Interviewer: What surface of the target does this antibody cover?

Designer: The target is a DUF4926 domain-containing protein from Cyanophyceae. The antibody Fv lies across strands that mix hydrophobic and acidic side chains, and reaches the adjoining loops. The structures are models, and every verdict on binding is predicted from them rather than measured.

Interviewer: Here are the sequences.

Target: MQTVQLFQQVKLCRDVPDTILKKGDQGTIIEYLPPNEQQLEAGYLLEMFDNKETIDVIAVPVCWITSIN

Starting design: VH: EVTLKESGPALVKPTQTLTLTCTFSGFSKKKRFANVGWIRQPPGKALEWLANIFAFNFIRYNPSLKNRLTISKDTSKNQVVLTMTNMDPVDTATYYCARIRIMSFDVWGQGTMVTVSS VL: DIQMTQSPSSLSASVGDRVTITCLASEDVHHYLAWYQQKPGKAPKLLIYAASKLESGVPSRFSGSGSGTDYTLTISSLQPEDFATYYCQQYSWNTTTFGGGTKVEIK

Folding the sequences together gives this model.
Amino acid sequence: MQTVQLFQQVKLCRDVPDTILKKGDQGTIIEYLPPNEQQLEAGYLLEMFDNKETIDVIAVPVCWITSIN
Amino acid sequence: EVTLKESGPALVKPTQTLTLTCTFSGFSKKKRFANVGWIRQPPGKALEWLANIFAFNFIRYNPSLKNRLTISKDTSKNQVVLTMTNMDPVDTATYYCARIRIMSFDVWGQGTMVTVSS
Amino acid sequence: DIQMTQSPSSLSASVGDRVTITCLASEDVHHYLAWYQQKPGKAPKLLIYAASKLESGVPSRFSGSGSGTDYTLTISSLQPEDFATYYCQQYSWNTTTFGGGTKVEIK
């Protein structure tokens, strides 16, 4: 069971298709996204940064991220 | 160029279900990543957020309306559909769909006016 | 739910004036705040996102500032085309909430 908190730094464990985001890129959790009838896995809304500047906010399944520490 | 357009009935009777369709274009090649929200505005009043649908069909609803709302995305048709049950005259408003980017609504449709009356 | 208190509800100002509009959140919104301009009969237009970042194509006389619960939109030198209603929007863990709006009238 992976325990993550709002505003925790995490990293991607896979590339995000059709974006510049790659495995290992870091982001901040800004929202939990519950499962629903159209998406049975939970997810997170992540704020992604490059050089301290926000480059995207993406929704991904929980299994696409891992803790940094 | 990103565009969105709302479609649906202009007039709905009380207790009926409203179905609105947002047709979008100009989004990225992978349509499953389209993030779209719905917002309404009663005449002369403030904006009210209704629902968001994100990549992978993650969904958030306005908690005061969640029992009345259903949102879905059909990427094959470039459409997002909002359904709102048990319409009442207080639900008379202009309904907008908008693209979500970096937590805000950066591109809006023109809106569609829905009147709820007997 | 996070409540957004926007003030003033309306104001009148002259061309060239500095105009300040505030949004007060009931909880810390962590710079996840946007500002919109809406002219009569039109859809809203995004001005500012992430509290302080100017949307592409928006004149530099618009700026956003603030942190925590207190946020401000400033128009440094009001122009005739800035007659509109302005809304703030917060995005938080569970909700998205708009402020009540501020109508700006040219004196």
């Amino acid at each position: 069971m992976q325990t993550v908190q709002l505003f925790q730094q995490v990293k991607l464990c896979r590339d995000v298709p059709d974006t510049i985001l790659k495995k290992g890129d870091q982001g901040t959790i800004i929202e939990y996204l519950p499962p629903n009838e159209q998406q049975l896995e939970a997810g997170y809304l992540l704020e992604m940064f490059d050089n301290k500047e926000t480059i995207d906010v993406i929704a991904v399944p929980v299994c696409w991220i891992t803790s940094i520490n | 160029e990103v565009t969105l357009k709302e479609s649906g009935p202009a007039l709905v009777k009380p207790t009926q279900t409203l179905t609105l369709t947002c047709t979008f274009s100009g989004f990225s090649k992978k349509k499953r990543f389209a993030n779209v929200g719905w917002i309404r505005q009663p005449p002369g009043k403030a904006l009210e957020w209704l629902a968001n649908i994100f990549a992978f069909n993650f969904i958030r609803y306005n908690p005061s309306l969640k029992n009345r709302l259903t949102i879905s995305k059909d990427t094959s048709k470039n459409q997002v559909v909002l359904t709102m049950t048990n319409m009442d005259p207080v639900d008379t408003a202009t309904y907008y769909c908008a693209r979500i980017r970096i937590m805000s609504f950066d591109v809006w449709g023109q809106g569609t006016m829905v009147t709820v009356s007997s | 739910d996070i409540q957004m208190t926007q003030s003033p509800s309306s104001l009148s100002a002259s061309v060239g004036d500095r105009v300040t509009i505030t949004c007060l959140a009931s909880e810390d919104v962590h710079h996840y705040l946007a500002w919109y301009q809406q002219k009569p009969g039109k859809a809203p237009k995004l001005l500012i996102y992430a509290a302080s970042k100017l949307e592409s194509g928006v004149p530099s006389r618009f700026s956003g500032s603030g942190s925590g619960t207190d946020y401000t939109l400033t128009i440094s030198s009001l122009q005739p085309e800035d007659f509109a209603t302005y809304y703030c929007q917060q995005y938080s863990w569970n909700t998205t909430t708009f402020g009540g709006g501020t109508k700006v009238e040219i004196k």

How do they meet?

Designer: Antibody residues carry VH or VL, numbered sequentially along each chain; residues without a prefix are the target's. In CDR-H2, VH F54, VH F56 and VH F58 cover a hydrophobic patch that includes L33, L45, A59, V60, P61 and W64. CDR-H3 sits over V57, while VL reaches F7, E31 and E47.

Interviewer: What happens in the first round, with VH A55→R in CDR-H2?

Designer: Predicted binding is about the same, so the starting design remains the current lead. Alanine only grazes A59. Arginine hydrogen-bonds to the backbone of P17, but VH K30 loses contact with D18, which may offset the gain.

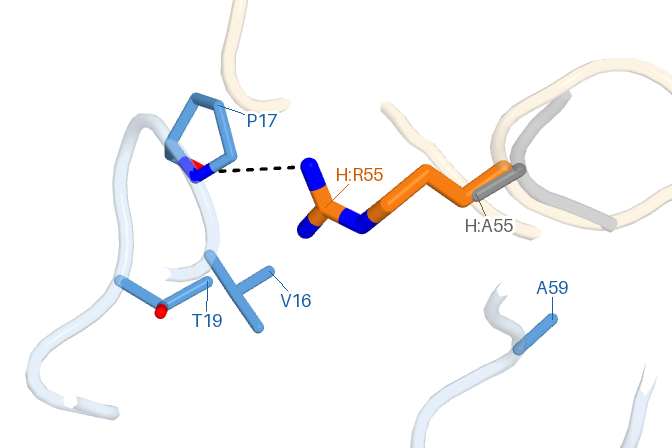
VH A55→R, with the old side chain gray, the new one orange, and target residues V16, P17, T19 and A59 blue. Each close-up shows one of several predicted models, with close polar atoms joined by dashes; the discussion ignores those that don't recur across predictions.

Interviewer: And VH M103→L, in CDR-H3?

Designer: That swap is predicted to boost binding and is carried forward. Both side chains rest against I30 and V57, so the contacts alone don't explain it. Perhaps the branched, less flexible leucine settles more readily on these hydrophobic strand residues.

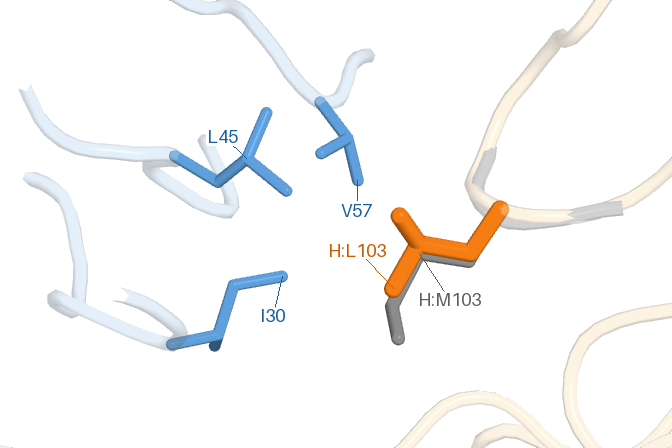
VH M103→L beside target I30, L45 and V57.

Interviewer: What about VH I53→N in CDR-H2?

Designer: It ranks level with the current lead and isn't kept. Isoleucine only brushes Q38, and asparagine finds no lasting partner. VH F54 also slips off A59, at no evident cost.

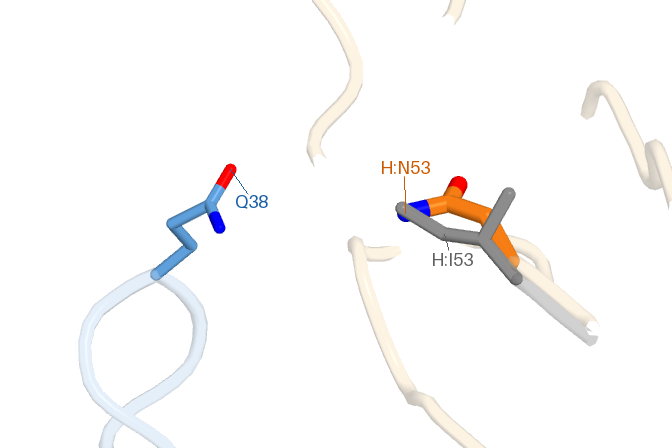
VH I53→N with target Q38.

Interviewer: How does VL H30→Y fare in CDR-L1?

Designer: It is predicted to be tolerated, without gain, so histidine stays. Either ring leans against F7, and tyrosine's extra size brings no new partner.

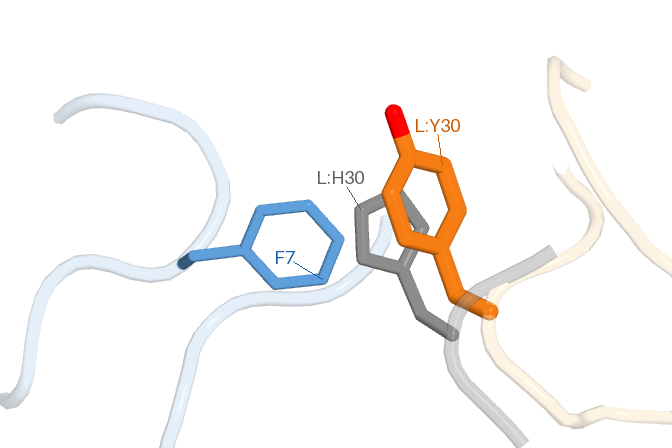
VL H30→Y with target F7.

Interviewer: Suppose VH F54→L comes together with VL Y32→K?

Designer: The predicted effect is negative, and both are dropped. VH F54 spans L33, L45 and A59, whereas leucine reaches only A59. VL Y32 lies against I30 and E47 and hydrogen-bonds to the latter; lysine makes a salt bridge with E47 but leaves I30. Other contacts with P34, I30 and F7 also disappear. Reduced hydrophobic coverage is a plausible cause, though neither swap can be singled out.

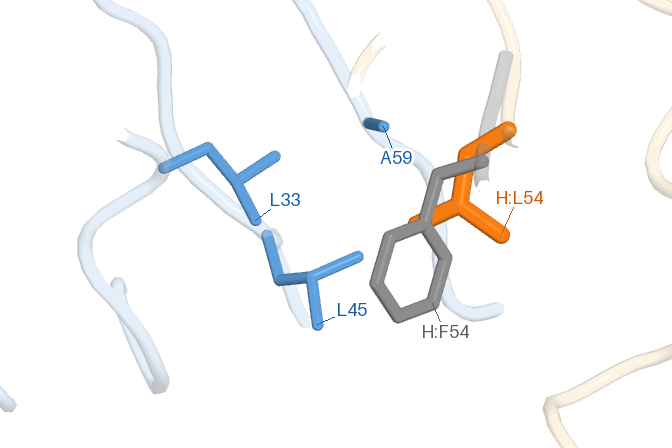
VH F54→L among target L33, L45 and A59.

Interviewer: What of VH N35→G in CDR-H1, paired with VH R60→D in CDR-H2?

Designer: The pair ranks higher, and both swaps join VH L103 in the current lead. VH N35 scarcely meets V57, and glycine has no stable contact. VH R60 forms a salt bridge with E31 and touches L33 and P34, while aspartate merely skims L33. Elsewhere, contacts with P17, D18 and L33 are lost, but VH R32 gains a salt bridge with D56 and settles against T19 and I58.

Giving up a salt bridge beside an acidic residue looks unfavorable, so the benefit may come from the loops rearranging. Which swap is responsible is unresolved.

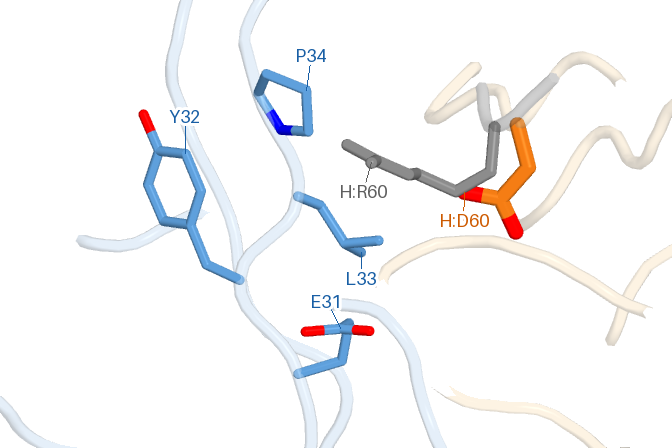
VH R60→D near target E31, Y32, L33 and P34.

Interviewer: What does VH A55→R do on this background?

Designer: Again the predicted effect is neutral, and alanine stays. Arginine trades a faint touch on A59 for the hydrogen bond to P17's backbone, while VH R32 loses T19, D56 and I58. Either these changes cancel, or the VH R32 contacts matter less than they appear to.

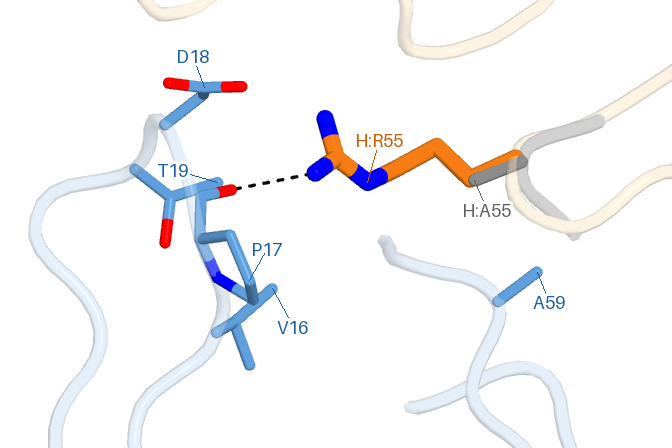
VH A55→R with target V16, P17, D18, T19 and A59.

Interviewer: And VH F56→Y in CDR-H2?

Designer: The ranking hardly moves, so the swap is left behind. Tyrosine keeps the backbone hydrogen bond to Q39 and the contact with W64, though not those with V60 and P61. An aromatic ring against W64 may be enough here.

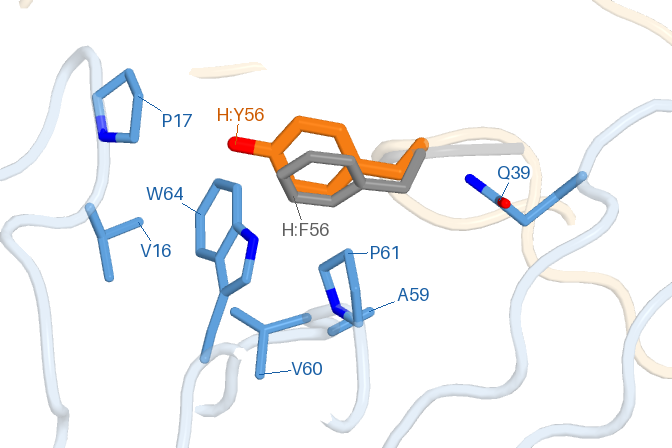
VH F56→Y with target residues including Q39, V60, P61 and W64.

Interviewer: How about VH K30→R in CDR-H1 with VL W93→Y in CDR-L3?

Designer: Together they leave predicted binding about where it is, and neither is kept. Lysine and arginine both sit at the fringe of D18. VL position 93 hydrogen-bonds to E31 through its backbone, which works with either ring attached.

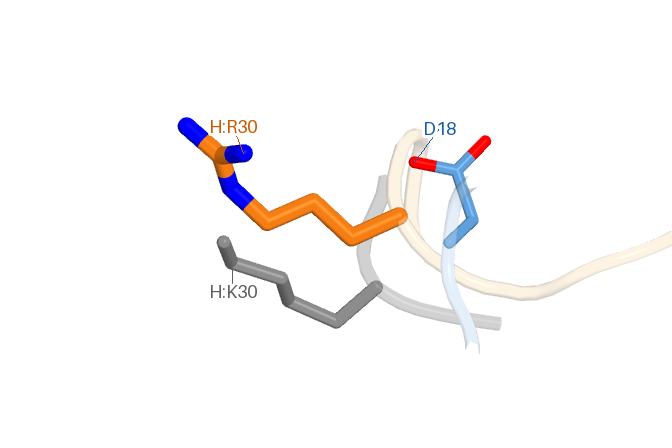
VH K30→R with target D18.

Interviewer: And VH K30→S alone?

Designer: It is predicted to be tolerated, and the current lead stands. Serine gives up a marginal contact with D18, suggesting that the positive charge here contributes little.

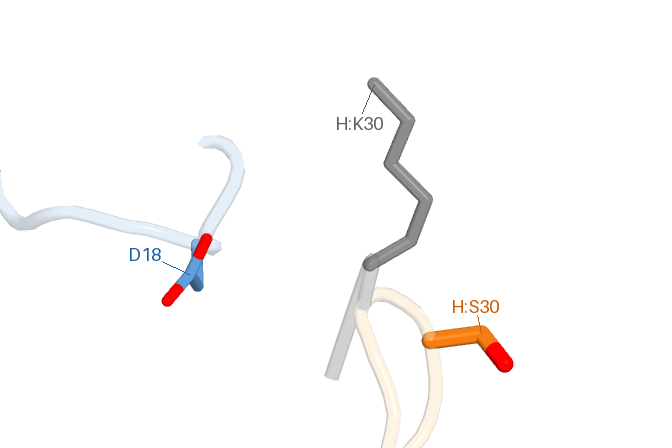
VH K30→S with target D18.

Interviewer: What follows from VH F58→L in CDR-H2?

Designer: It is predicted to diminish binding, so phenylalanine stays. The ring nestles among L33, Q39, A42, G43, V60 and P61. Leucine picks up A59 but loses A42 and P61. Despite some gains elsewhere, VL Y91 leaves E31 and L45, VH I102 leaves D56, and VH D60 comes close to the similarly charged E31. The broad, flat ring probably fills this site and seats the neighboring loops in a way leucine cannot.

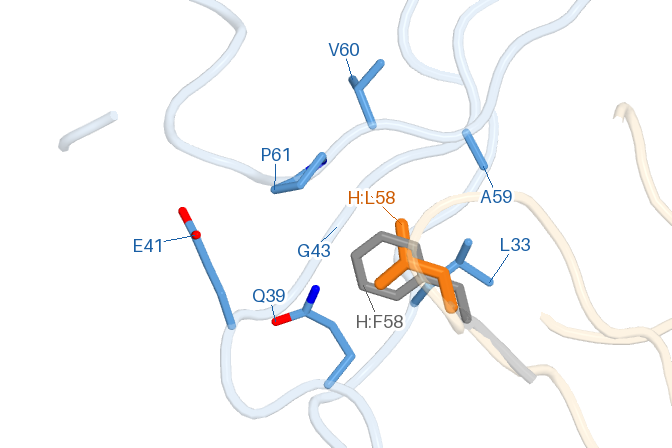
VH F58→L amid target residues including L33, Q39, G43, A59, V60 and P61.

Interviewer: What about VH F56→M plus VL N94→K in CDR-L3?

Designer: That design ranks lower and is set aside. Methionine retains Q39, P61 and W64 but loses V60. Lysine keeps the backbone hydrogen bond to E31, yet lacks asparagine's close fit against that residue and its hydrogen bond to the backbone of target Y32. VL Y91 and VL W93 also let go of E31. A loosened CDR-L3 could be the cause, but so could the missing VH ring.

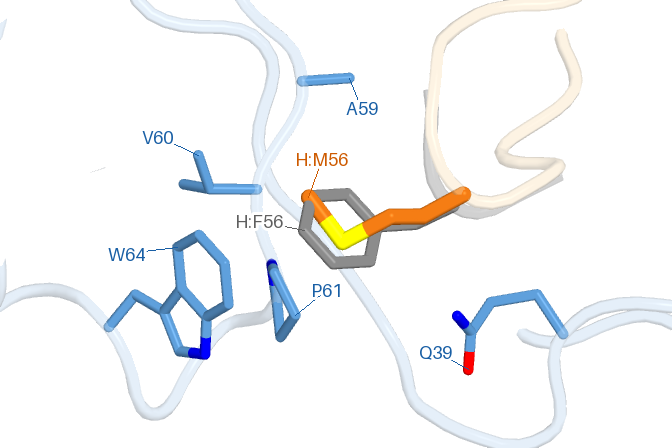
VH F56→M beside target Q39, A59, V60, P61 and W64.

Interviewer: How does VL Y32→V do in CDR-L1?

Designer: It ranks alongside the current lead and isn't adopted. Valine loses tyrosine's contacts with I30 and E47, but VL H31 now hydrogen-bonds to E47 and VH L103 reaches L45, possibly compensating. So tyrosine seems dispensable here, and the earlier paired loss may owe more to VH F54→L or to the lysine itself.

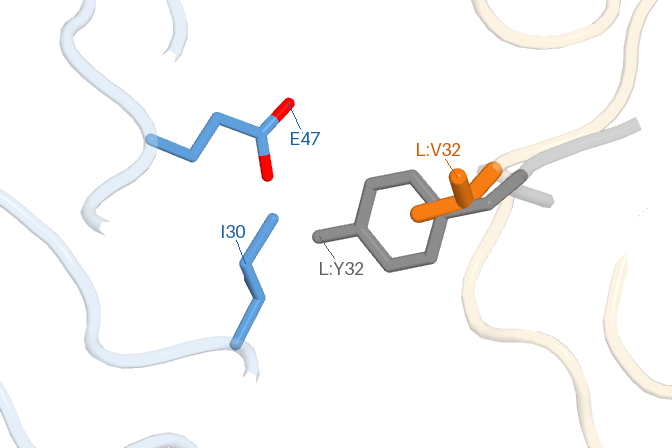
VL Y32→V with target I30 and E47.

Interviewer: And VH N57→I in CDR-H2, with VH L103→F?

Designer: This pair is predicted to be severely damaging and is discarded. VH N57 hydrogen-bonds to N36 through its own backbone, and also to the backbone of Q38. Isoleucine loses both bonds and only grazes Q38 and Q39. Phenylalanine at VH 103 holds I30 but loses V57, and VH I102 leaves D56. Releasing the polar loop and adding bulk over the strands could each hurt; this round doesn't separate them.

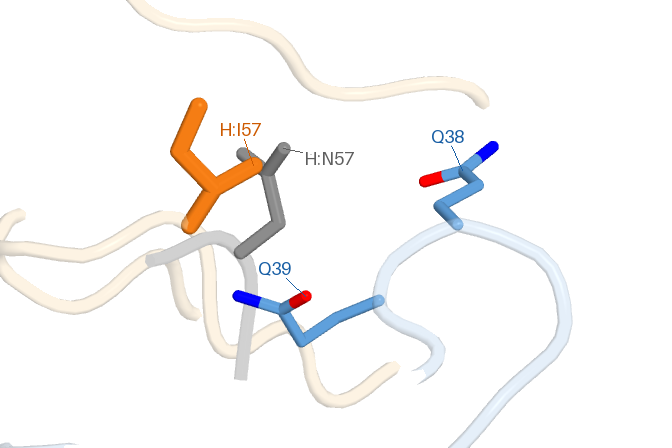
VH N57→I with target Q38 and Q39.

Interviewer: What does VL H30→R bring?

Designer: No appreciable change in predicted binding, so it isn't carried forward. Arginine keeps histidine's contact with F7, adding a hydrogen bond to I30's backbone and a salt bridge with E31. The cost of ordering and desolvating a long charged side chain may cancel those additions.

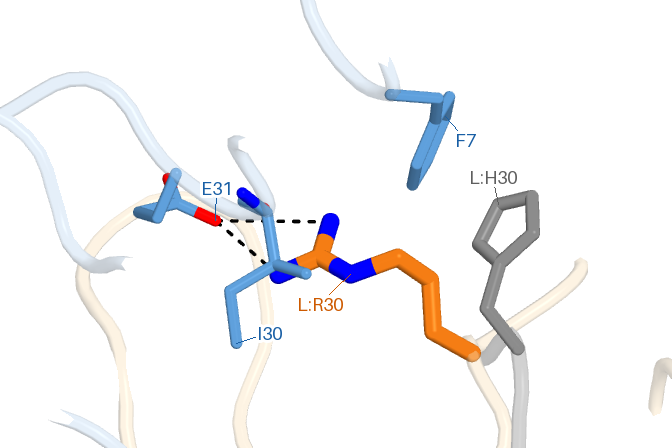
VL H30→R near target F7, I30 and E31.

Interviewer: And VH F54→W?

Designer: The predicted effect is neutral, leaving phenylalanine in place. Tryptophan covers the same L45 and A59, while VH K29 gains D18 and VH F56 gains A59. There seems to be room for a larger ring, but no reward for it.

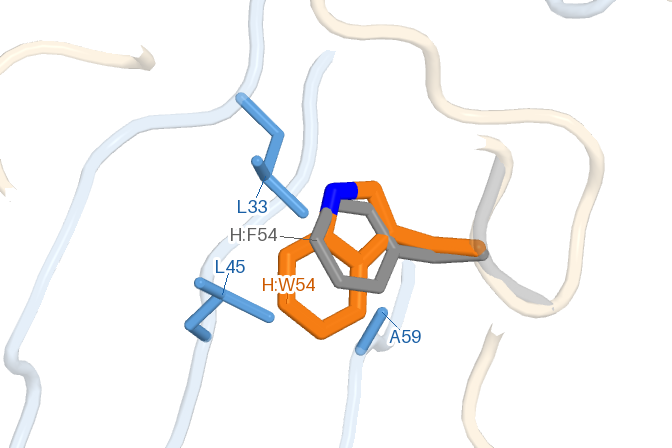
VH F54→W among target L33, L45 and A59.

Interviewer: What happens with VH K30→N?

Designer: It ranks about the same and isn't retained. Lysine's glancing contact with D18 gives way to asparagine against T19, and VH K31 meets D18 instead. This edge of the interface appears to accept several arrangements.

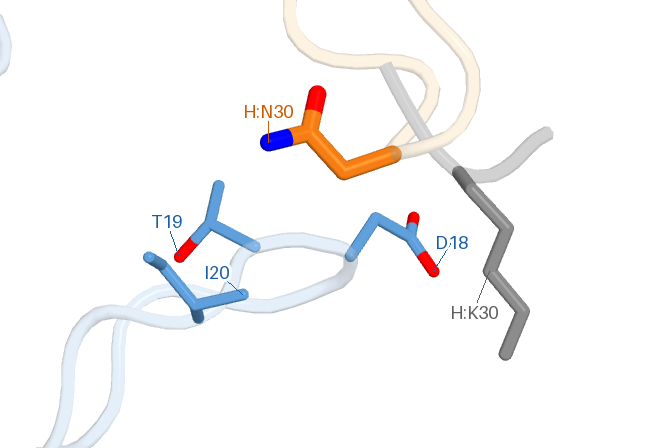
VH K30→N near target D18, T19 and I20.

Interviewer: How about VL Y91→H with VL W93→G, both in CDR-L3?

Designer: They are predicted to be tolerated, without displacing the current lead. Histidine stays against E31 and adds a hydrogen bond to it, but lacks tyrosine's reach to L45. Glycine loses the backbone bond to E31, and VH D60 moves near that acid. Gains and losses may roughly balance.

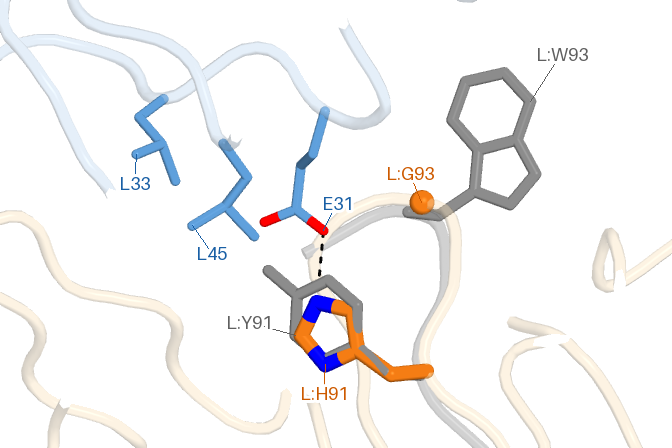
VL Y91→H and VL W93→G with target E31, L33 and L45.

Interviewer: Which design comes out best overall?

Designer: The one from round six, carrying VH M103→L, VH N35→G and VH R60→D. It ranks far higher than the start, and its interface is modelled with confidence.

Final design: VH: EVTLKESGPALVKPTQTLTLTCTFSGFSKKKRFAGVGWIRQPPGKALEWLANIFAFNFIDYNPSLKNRLTISKDTSKNQVVLTMTNMDPVDTATYYCARIRILSFDVWGQGTMVTVSS VL: DIQMTQSPSSLSASVGDRVTITCLASEDVHHYLAWYQQKPGKAPKLLIYAASKLESGVPSRFSGSGSGTDYTLTISSLQPEDFATYYCQQYSWNTTTFGGGTKVEIK

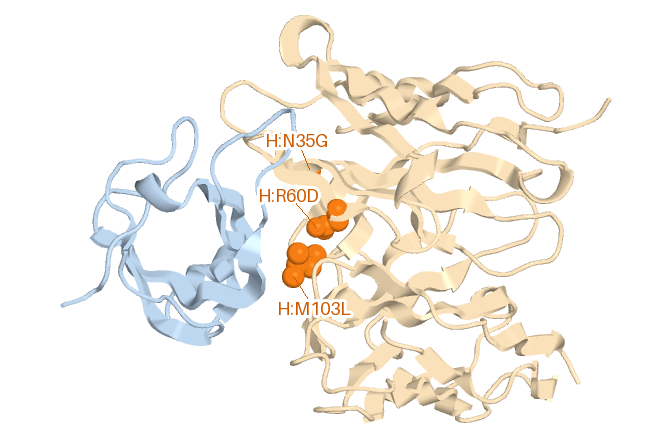
The final complex, with the target pale blue, the antibody pale orange, and side chains that differ from the start as orange spheres.

Interviewer: So what does this target want from a binder?

Designer: The predictions favor an aromatic CDR-H2 over the hydrophobic patch. The clearest case is phenylalanine at VH 58, with phenylalanine or tryptophan at VH 54 and phenylalanine or tyrosine at VH 56. They prefer leucine to methionine at VH 103, against I30 and V57, and favor VH G35 and VH D60 as a pair. Asparagines at VH 57 and VL 94 seem worth keeping for their hydrogen bonds to the target's backbone, though that evidence comes from paired swaps.

They disfavor leucine at VH 58, and the combinations that replace the other CDR-H2 rings or those asparagines, above all VH I57 with VH F103. VH 30 and VL 30 accept varied side chains, and extra polar contacts at VL 30 or VH 55 bring no predicted gain in binding.